# An antibody Fv against a helical patch on a Paracoccaceae monooxygenase

A lysine stood out on the target, a monooxygenase from Paracoccaceae. Set in a helix among mostly nonpolar neighbours, it offered an antibody both a charged tip and a long aliphatic stem. The structures and binding outcomes described here were all predicted by computer, and none was measured.

Target sequence: MNSPHFAGVLAKPVKAFVYAEMQVSVPFENAPWRDRNPVLKTQPGLLAKTWLSGLRTNTLGGFYAFDSVETAWAYALDVVPKTAIAVQAAPYTRVFNASQSEEANRYSNSPYFD

Starting Fv: VH: QVQLQESGPGLVKPSETLSLTCTVSGGSVSSRLYFWGWIRQPPGKGLEWIGSIVHRLPPDYNPSLKSRVTISVDTSKNQFSLKMNSMTAADTAVYYCARQQFLVQPGGPFRYYNIFAYWGQGTLVTVSS VL: QSALTQPPSVSGAPGQRVAISCTGSSANIGGGNSFHWYQQLPRTAPKLLIYGGSNRPSGVPDRFSGSQSGTSASLVITGLQPEDEADYFCQSYDIYTFTSVFGTGTKVTVL

In silico complex, binder last:
């Protein structure tokens, strides 16, 4: 299928983003990314995760790029709440349309659109 | 204290669907503090986790059984249920329901425990013509 | 990985020490790096014996102890008693896939 016109950092065009964080007091050196990243490779529709460690907010989270709005919502509605239960932490989650902001992001040289 | 009790048929014919129900008392199946799980044990053999559910979220299944298992919650009866399709003699086992409990111990790295703290008494399901 | 590996059986005389191993396959098995142990007396449901590798719930005798390192865990019974004759299972949980896995089980026989 077609992928030549998507020369950015992602294997496919991004269609949605998820921002998600957990209210946990975990310094990033103790964050479980070595165990989590292999599992993320199997997450439906996930193109990339950028890990985020909050400065003075006691938060650990990520910014996620998805290949569809549907897979982004499935992660936000199904995975994030289960993770929050499992780690006993309050979550904060937002889902964003990427297609509608494509022109602005190309203008701003976002790597997700090149 | 929470108590769990399995109910359902003790005999199932090959190729048919098993349907079991776990009745919860002393607690609420709709509580999102806990996952509600099914575990089975063939006679003389080990424990096998089948799947677990938390209310209003998709269940999680043992990958080896996922294609033929459905777990659901009925809040009106304070129950959760197991359906397993295409039963064979290899599925003869004692079936347990259990409540899973999460614990977090502070410290770095964080330790996340998931234990099966409360179990039903188990119900034997035999698959036989 | 479909199951954690345990020896099928161990035995000892009353008063002796027995050890049961539990082995996973990689750092990703279990997800949370914690192993839990259950005792199953004949014809009963399993009962939590050790959690978090080494913690004893209230009511579990101190002759039961546990340890873990990497993808492996050990349950030790000292001062073996006749009532310790049972099946013992380890269990681990992957917090990222939300999956549980039990060990293959070990029968402890008291001679």
């Amino acid at each position: 299928m077609n992928s030549p016109h998507f020369a950015g950092v992602l294997a496919k065009p991004v269609k949605a983003f998820v921002y998600a964080e957990m209210q946990v007091s975990v310094p990033f050196e103790n964050a479980p990314w070595r165990d989590r990243n292999p599992v993320l490779k199997t997450q439906p529709g996930l193109l990339a995760k950028t890990w985020l460690s909050g400065l003075r907010t006691n938060t650990l989270g990520g910014f996620y790029a998805f290949d569809s709005v549907e897979t982004a919502w499935a992660y936000a509605l199904d995975v994030v709440p289960k993770t929050a239960i499992a780690v006993q932490a309050a979550p904060y989650t937002r889902v964003f349309n990427a297609s509608q902001s494509e022109e602005a992001n190309r203008y701003s040289n976002s790597p997700y659109f090149d | 204290q929470v108590q769990l009790q399995e109910s359902g048929p003790g005999l199932v014919k090959p190729s048919e669907t098993l349907s079991l129900t776990c009745t919860v008392s002393g607690g609420s199946v709709s509580s999102r503090l806990y996952f509600w799980g099914w575990i089975r044990q063939p006679p003389g053999k080990g424990l096998e986790w089948i799947g677990s559910i938390v209310h209003r979220l998709p269940p999680d299944y043992n990958p080896s059984l996922k294609s033929r298992v459905t777990i659901s919650v009925d809040t009106s009866k304070n129950q959760f249920s197991l359906k397993m399709n295409s039963m064979t003699a290899a599925d003869t086992a004692v079936y347990y329901c259990a409540r899973q409990q999460f614990l977090v111990q502070p410290g770095g790295p964080f330790r996340y425990y998931n234990i099966f703290a409360y179990w039903g008494q188990g119900t034997l399901v035999t698959v036989s013509s | 990985q479909s199951a954690l590996t345990q020896p099928p059986s161990v035995s000892g005389a009353p008063g002796q020490r027995v050890a049961i191993s539990c082995t996973g396959s990689s750092a990703n098995i279990g997800g949370g790096n914690s192993f839990h142990w259950y005792q199953q007396l004949p014809r009963t449901a399993p009962k939590l014996l050790i959690y978090g590798g080494s913690n004893r719930p209230s009511g579990v005798p101190d002759r039961f102890s546990g340890s873990q390192s990497g993808t492996s865990a050990s349950l030790v019974i000292t001062g073996l008693q006749p009532e310790d004759e049972a099946d013992y299972f380890c269990q681990s949980y992957d917090i990222y896939t939300f999956t549980s896995v039990f060990g293959t089980g070990t029968k402890v026989t008291v001679l």

Numbering runs sequentially along each chain, and antibody residues carry the prefix VH or VL.

At the start, that lysine, target Lys82, formed a salt bridge with VH Asp60 and lay against VH Phe35, VH Leu57 and VL Phe98. CDR-H3 covered target Val26 and Ile85 through Gln88, while VL Tyr96 and VL Thr97 reached a second helix around target Val39.

## The heavy-chain loops

The first candidate combined VH L57D, VH Y112K and VL T97Q. The leucine had rested on target Pro81 and Lys82, the tyrosine on target Val87, and the threonine on target Val39. The modelled interface deteriorated sharply. No reliable pose emerged, so the new contacts could not be read, but putting charged or larger polar groups against largely nonpolar surfaces was a plausible cause.

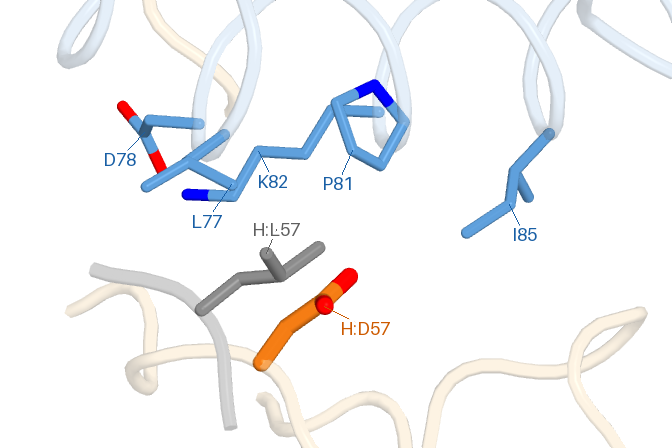
VH L57D near target Pro81 and Lys82, with the old side chain in gray, the new one in orange and target residues in blue. Dashes in these pictures mark polar contacts in a single prediction; only those that persist from model to model count as bonds in the text.

VH P109N replaced a CDR-H3 proline that only grazed target Asn30. The modelled interface was essentially unchanged, and the starting Fv remained the reference, the best design so far. The asparagine found no lasting partner, suggesting that little was at stake in this exchange.

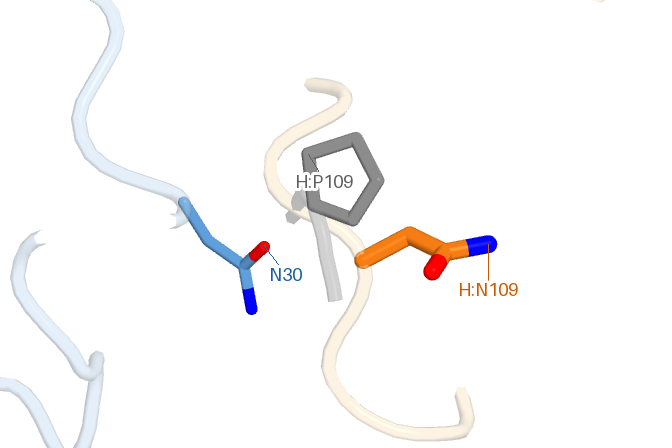
VH P109N beside target Asn30.

In CDR-H2, VH P58S changed a proline that leaned on target Asp78 and made a backbone hydrogen bond to Lys82. This improved the modelled interface, and the candidate became the reference. The serine hydrogen-bonded to both target residues through its side chain as well as through backbone contacts, so a small hydroxyl group probably suited this charged pair better than a proline ring. Elsewhere, VH Phe110 reached target Val87 and VL Gly31 gained a backbone hydrogen bond to target Asp35.

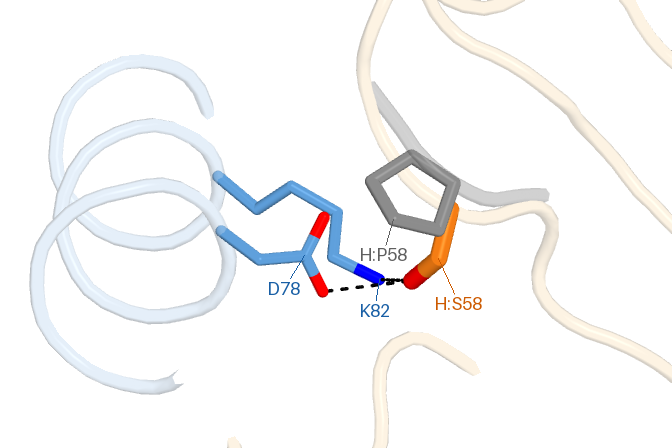
VH P58S with target Asp78 and Lys82.

## CDR-L1 and the periphery

VL G32V added a side chain at a CDR-L1 glycine that had no regular contact with the target. The modelled interface held level, and the mutation was not kept. The valine also stayed clear of the target, and the bond from VL Gly31 to target Asp35 disappeared at no evident cost.

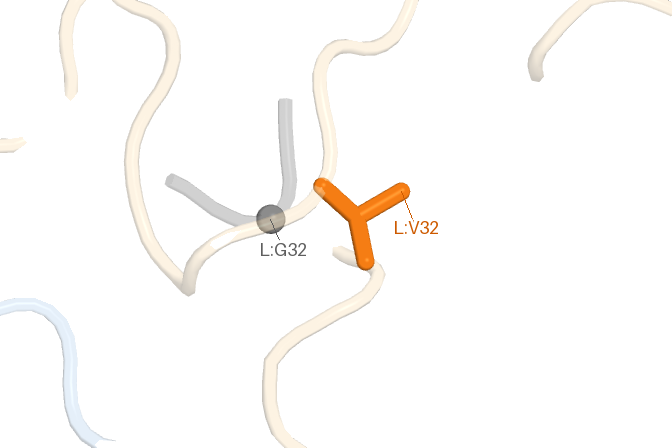
VL G32V, with no target residue close enough to be drawn.

The same VL G32V then came with VH Y113T and VL D94N, all at positions without a persistent target contact. Together they improved the modelled interface, and all three entered the reference. The valine now brushed target Asp35, the other two remained unengaged, and the VL Gly31 bond was again lost. These contacts did not explain the gain. Since the valine alone had made no difference, one of its companions, or the combination, presumably mattered.

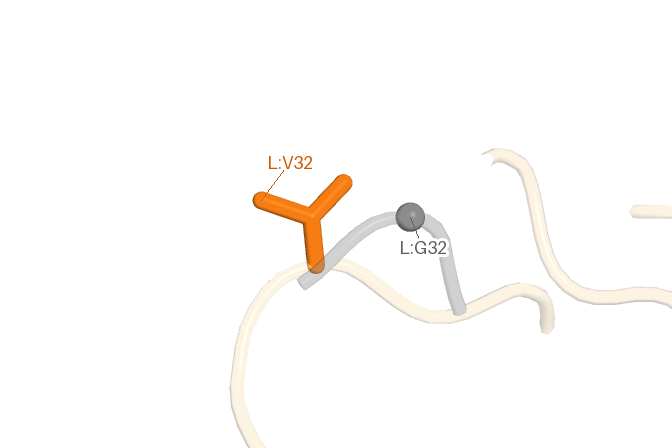
VL G32V, with the old binder laid onto the new pose and no target residue near enough to be drawn.

## Along the lysine-bearing helix

The next candidate carried VH L57F, VH D60N and VH V104L. These altered the leucine on target Pro81 and Lys82, the aspartate paired with that lysine, and the valine against target Gln88. The modelled interface neither improved nor deteriorated appreciably, so the reference stood. The phenylalanine spread onto target Leu77 and Ile85, but the asparagine offered Lys82 a hydrogen bond in place of the salt bridge, and VH Leu104 lost hold of the target. Gains and losses may have cancelled.

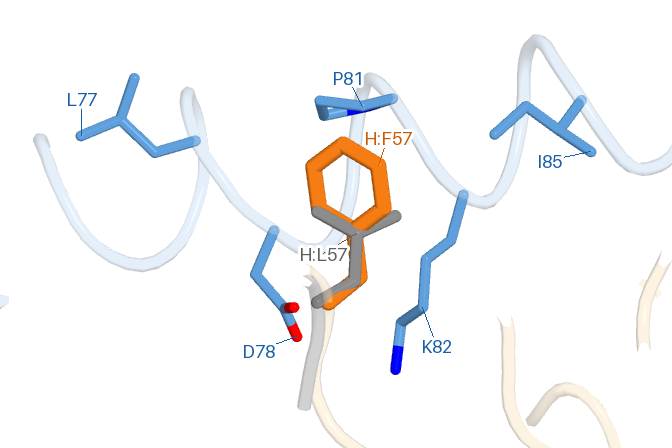
VH L57F among target Leu77, Pro81, Lys82 and Ile85.

VH L57N, VH S58V and VL T97K changed the same leucine, the serine bonded to target Asp78 and Lys82, and the threonine on target Val39. A large deterioration of the modelled interface followed. The asparagine bonded to the backbone of target Leu77 but left Pro81, the valine could not make the serine's side-chain hydrogen bonds, and the new lysine found no stable contact. Any of these losses could have contributed.

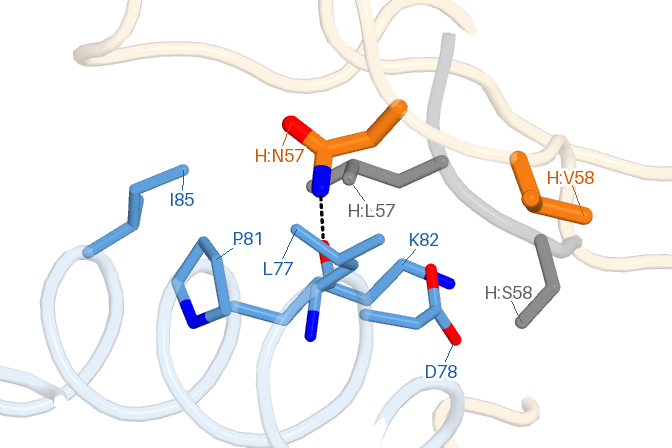
VH L57N and VH S58V near target Leu77, Asp78, Pro81 and Lys82.

In CDR-H1, VH R32Q removed the charge of an arginine that skimmed target Pro81 and Ile85. It made no appreciable difference to the modelled interface and was not carried forward. The glutamine kept only a glancing contact with target Ile85, so the charge seemed dispensable here.

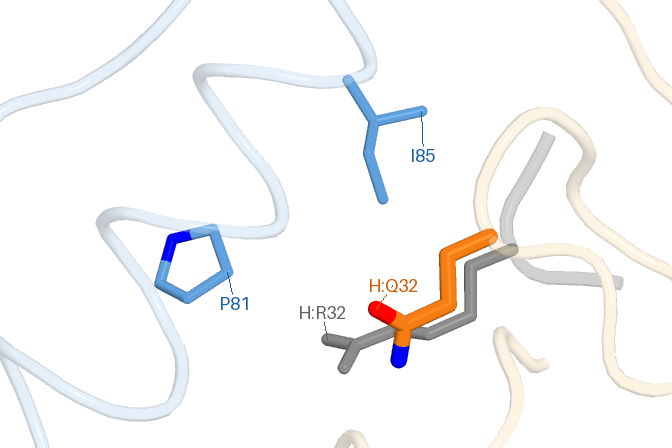
VH R32Q with target Pro81 and Ile85.

## The CDR3 loops and their flanks

VH P109W, VL G30R and VL F98E were tried together. In the reference the proline had no firm partner, the glycine lightly met target Asp35, and the phenylalanine lay across target Val79, Lys82 and Thr83. The modelled interface deteriorated severely, even though the tryptophan reached target Val24, Val26, Leu60 and Val87 and the glutamate formed a salt bridge with Lys82. The arginine engaged nothing consistently. Losing the aromatic cover on the helix was a likely cost, though this candidate could not isolate it.

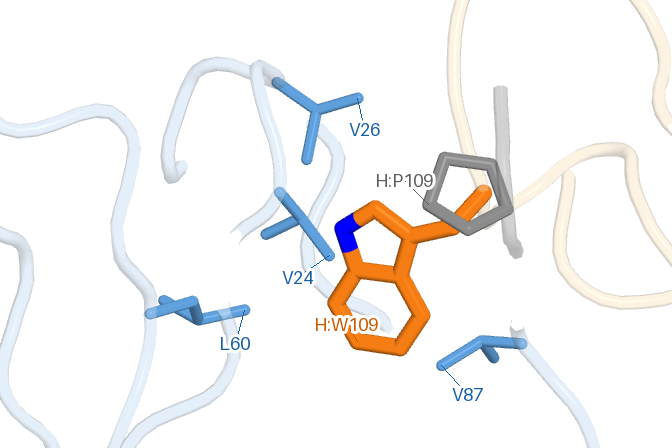
VH P109W with target Val24, Val26, Leu60 and Val87.

Next came VH S31D and VH Q105D, both at positions off the contact surface, with VL Y96F, whose tyrosine sat against target Pro32, Asp35, Arg36 and Val39. The modelled interface improved, making this the new reference. The phenylalanine kept the same neighbours and neither aspartate settled on the target, so the contacts offered no clear explanation. Shedding a hydroxyl might have eased burial of the ring, or the added negative charge might have acted at a distance.

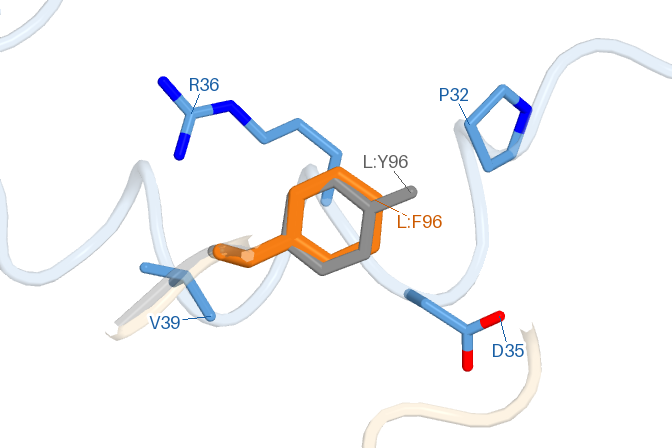
VL Y96F against target Pro32, Asp35, Arg36 and Val39.

Back in CDR-H1, VH L33N put a polar residue in place of a leucine at the fringe of target Ile85. The modelled interface stayed much as it was, and the leucine was retained. The asparagine made the same faint contact, probably too slight for polarity to matter.

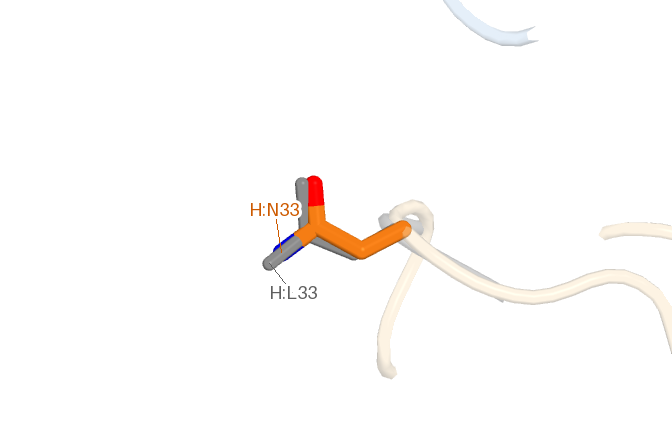
VH L33N, with no target residue within drawing distance.

Another candidate joined VH L57Y, VH F102Y and VL G31P. The leucine had touched target Pro81 and Lys82, the phenylalanine had covered target Ile85, Ala86 and Gln88, and the glycine had just reached target Asp35. Here the modelled interface deteriorated greatly. VH Tyr57 added target Asp78 and Ile85, and the proline met target Val39, but VH Tyr102 lost Gln88. VH Phe35 and VH Phe110 also came away from target Ile85 and Val26, respectively. The new hydroxyls or the rigid proline may have disturbed the wider fit.

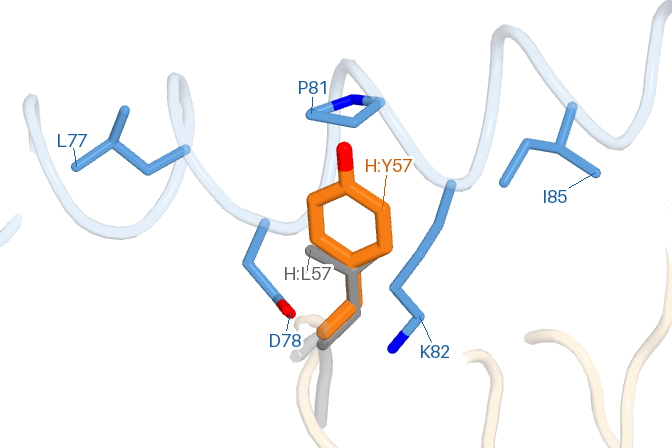
VH L57Y near target Asp78, Pro81, Lys82 and Ile85.

## CDR-L3 across the two helices

VL F98L, on its own, exchanged the ring spanning target Val79, Lys82 and Thr83 for a smaller hydrophobic group. The modelled interface deteriorated. The leucine held only Lys82, and VH Val54 lost target Ile85, although VL Phe96 gained a backbone hydrogen bond to target Arg36. Hydrophobicity alone was apparently insufficient without the reach of the flat ring.

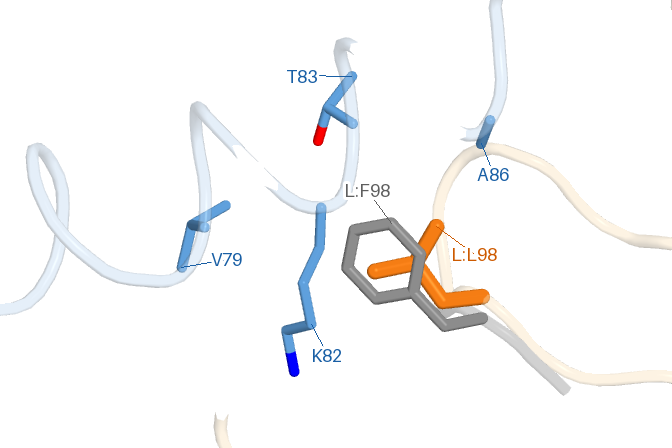
VL F98L with target Val79, Lys82, Thr83 and Ala86.

Next door, VL T97S took a methyl group from the threonine resting on target Val39. The result was a deterioration of the modelled interface. The serine still met Val39, while VH Val54 again parted from target Ile85. The methyl probably gave a snugger nonpolar fit against the valine, though the contacts alone did not establish that.

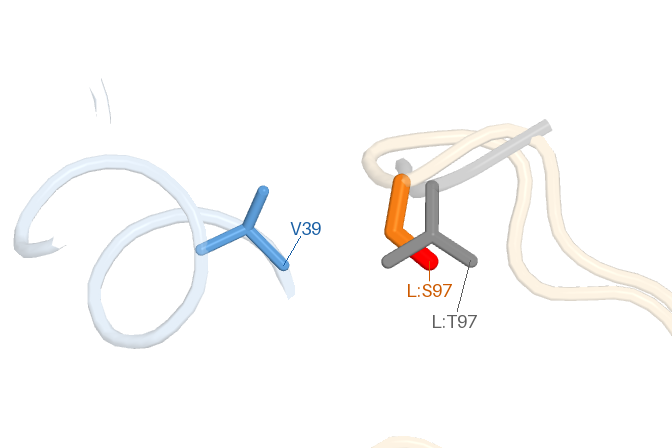
VL T97S beside target Val39.

## Around target Ile85

VH L57F returned alongside VH F102D and VL G31K. They replaced the leucine on target Pro81 and Lys82, the ring over target Ile85, Ala86 and Gln88, and the glycine bordering target Asp35. The modelled interface deteriorated, leaving the reference in place. VH Phe57 added target Ile85, and the new lysine met target Arg34 and made a backbone hydrogen bond to Asp35, but the aspartate retained only target Gln88. Because VH L57F had earlier appeared in a neutral combination, the lost ring over Ile85 and Ala86 was a likelier cause, though the lysine could not be excluded.

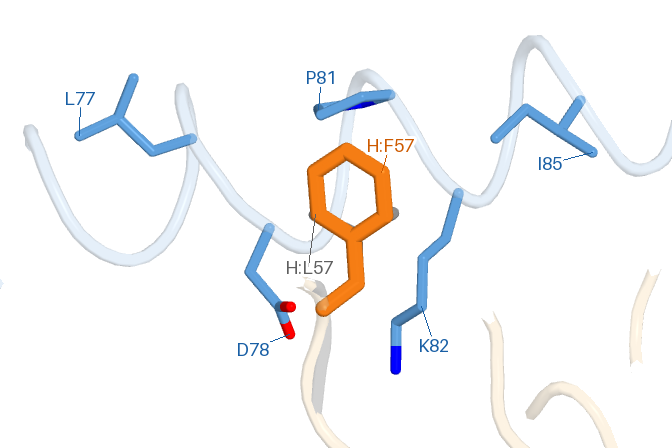
VH L57F alongside target Pro81, Lys82 and Ile85.

## The whole interface

The best design was the reference established by VH S31D, VH Q105D and VL Y96F, which also inherited VH P58S, VH Y113T, VL G32V and VL D94N. Its modelled interface was confidently predicted and greatly improved over the start.

Final Fv: VH: QVQLQESGPGLVKPSETLSLTCTVSGGSVSDRLYFWGWIRQPPGKGLEWIGSIVHRLSPDYNPSLKSRVTISVDTSKNQFSLKMNSMTAADTAVYYCARQQFLVDPGGPFRYTNIFAYWGQGTLVTVSS VL: QSALTQPPSVSGAPGQRVAISCTGSSANIGGVNSFHWYQQLPRTAPKLLIYGGSNRPSGVPDRFSGSQSGTSASLVITGLQPEDEADYFCQSYNIFTFTSVFGTGTKVTVL

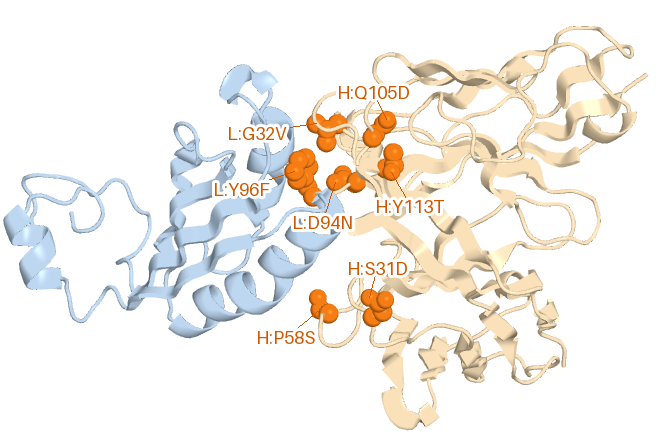
The whole final complex, with the target in pale blue, the binder in pale orange and side chains that differ from the start as orange spheres.

The predictions favored polar partners for target Asp78 and Lys82, surrounded by nonpolar packing. Serine at VH 58, the only mutation to improve the model by itself, bonded to both, while VH Asp60 supplied the lysine's salt bridge. Single mutations also supported phenylalanine over leucine at VL 98, across target Val79, Lys82 and Thr83, and threonine over serine at VL 97, on target Val39.

Less directly, combined mutations pointed to leucine or phenylalanine at VH 57 over target Pro81, phenylalanine at VH 102 over target Ile85 and Ala86, and an aromatic ring at VL 96 against the second helix. VH Phe110 and VH Tyr112 completed the cover at target Val26 and Val87. The predictions went against candidates that put charges at these packing positions or trimmed the CDR-L3 side chains at VL 97 and VL 98, and extra contacts elsewhere did not make up for such changes.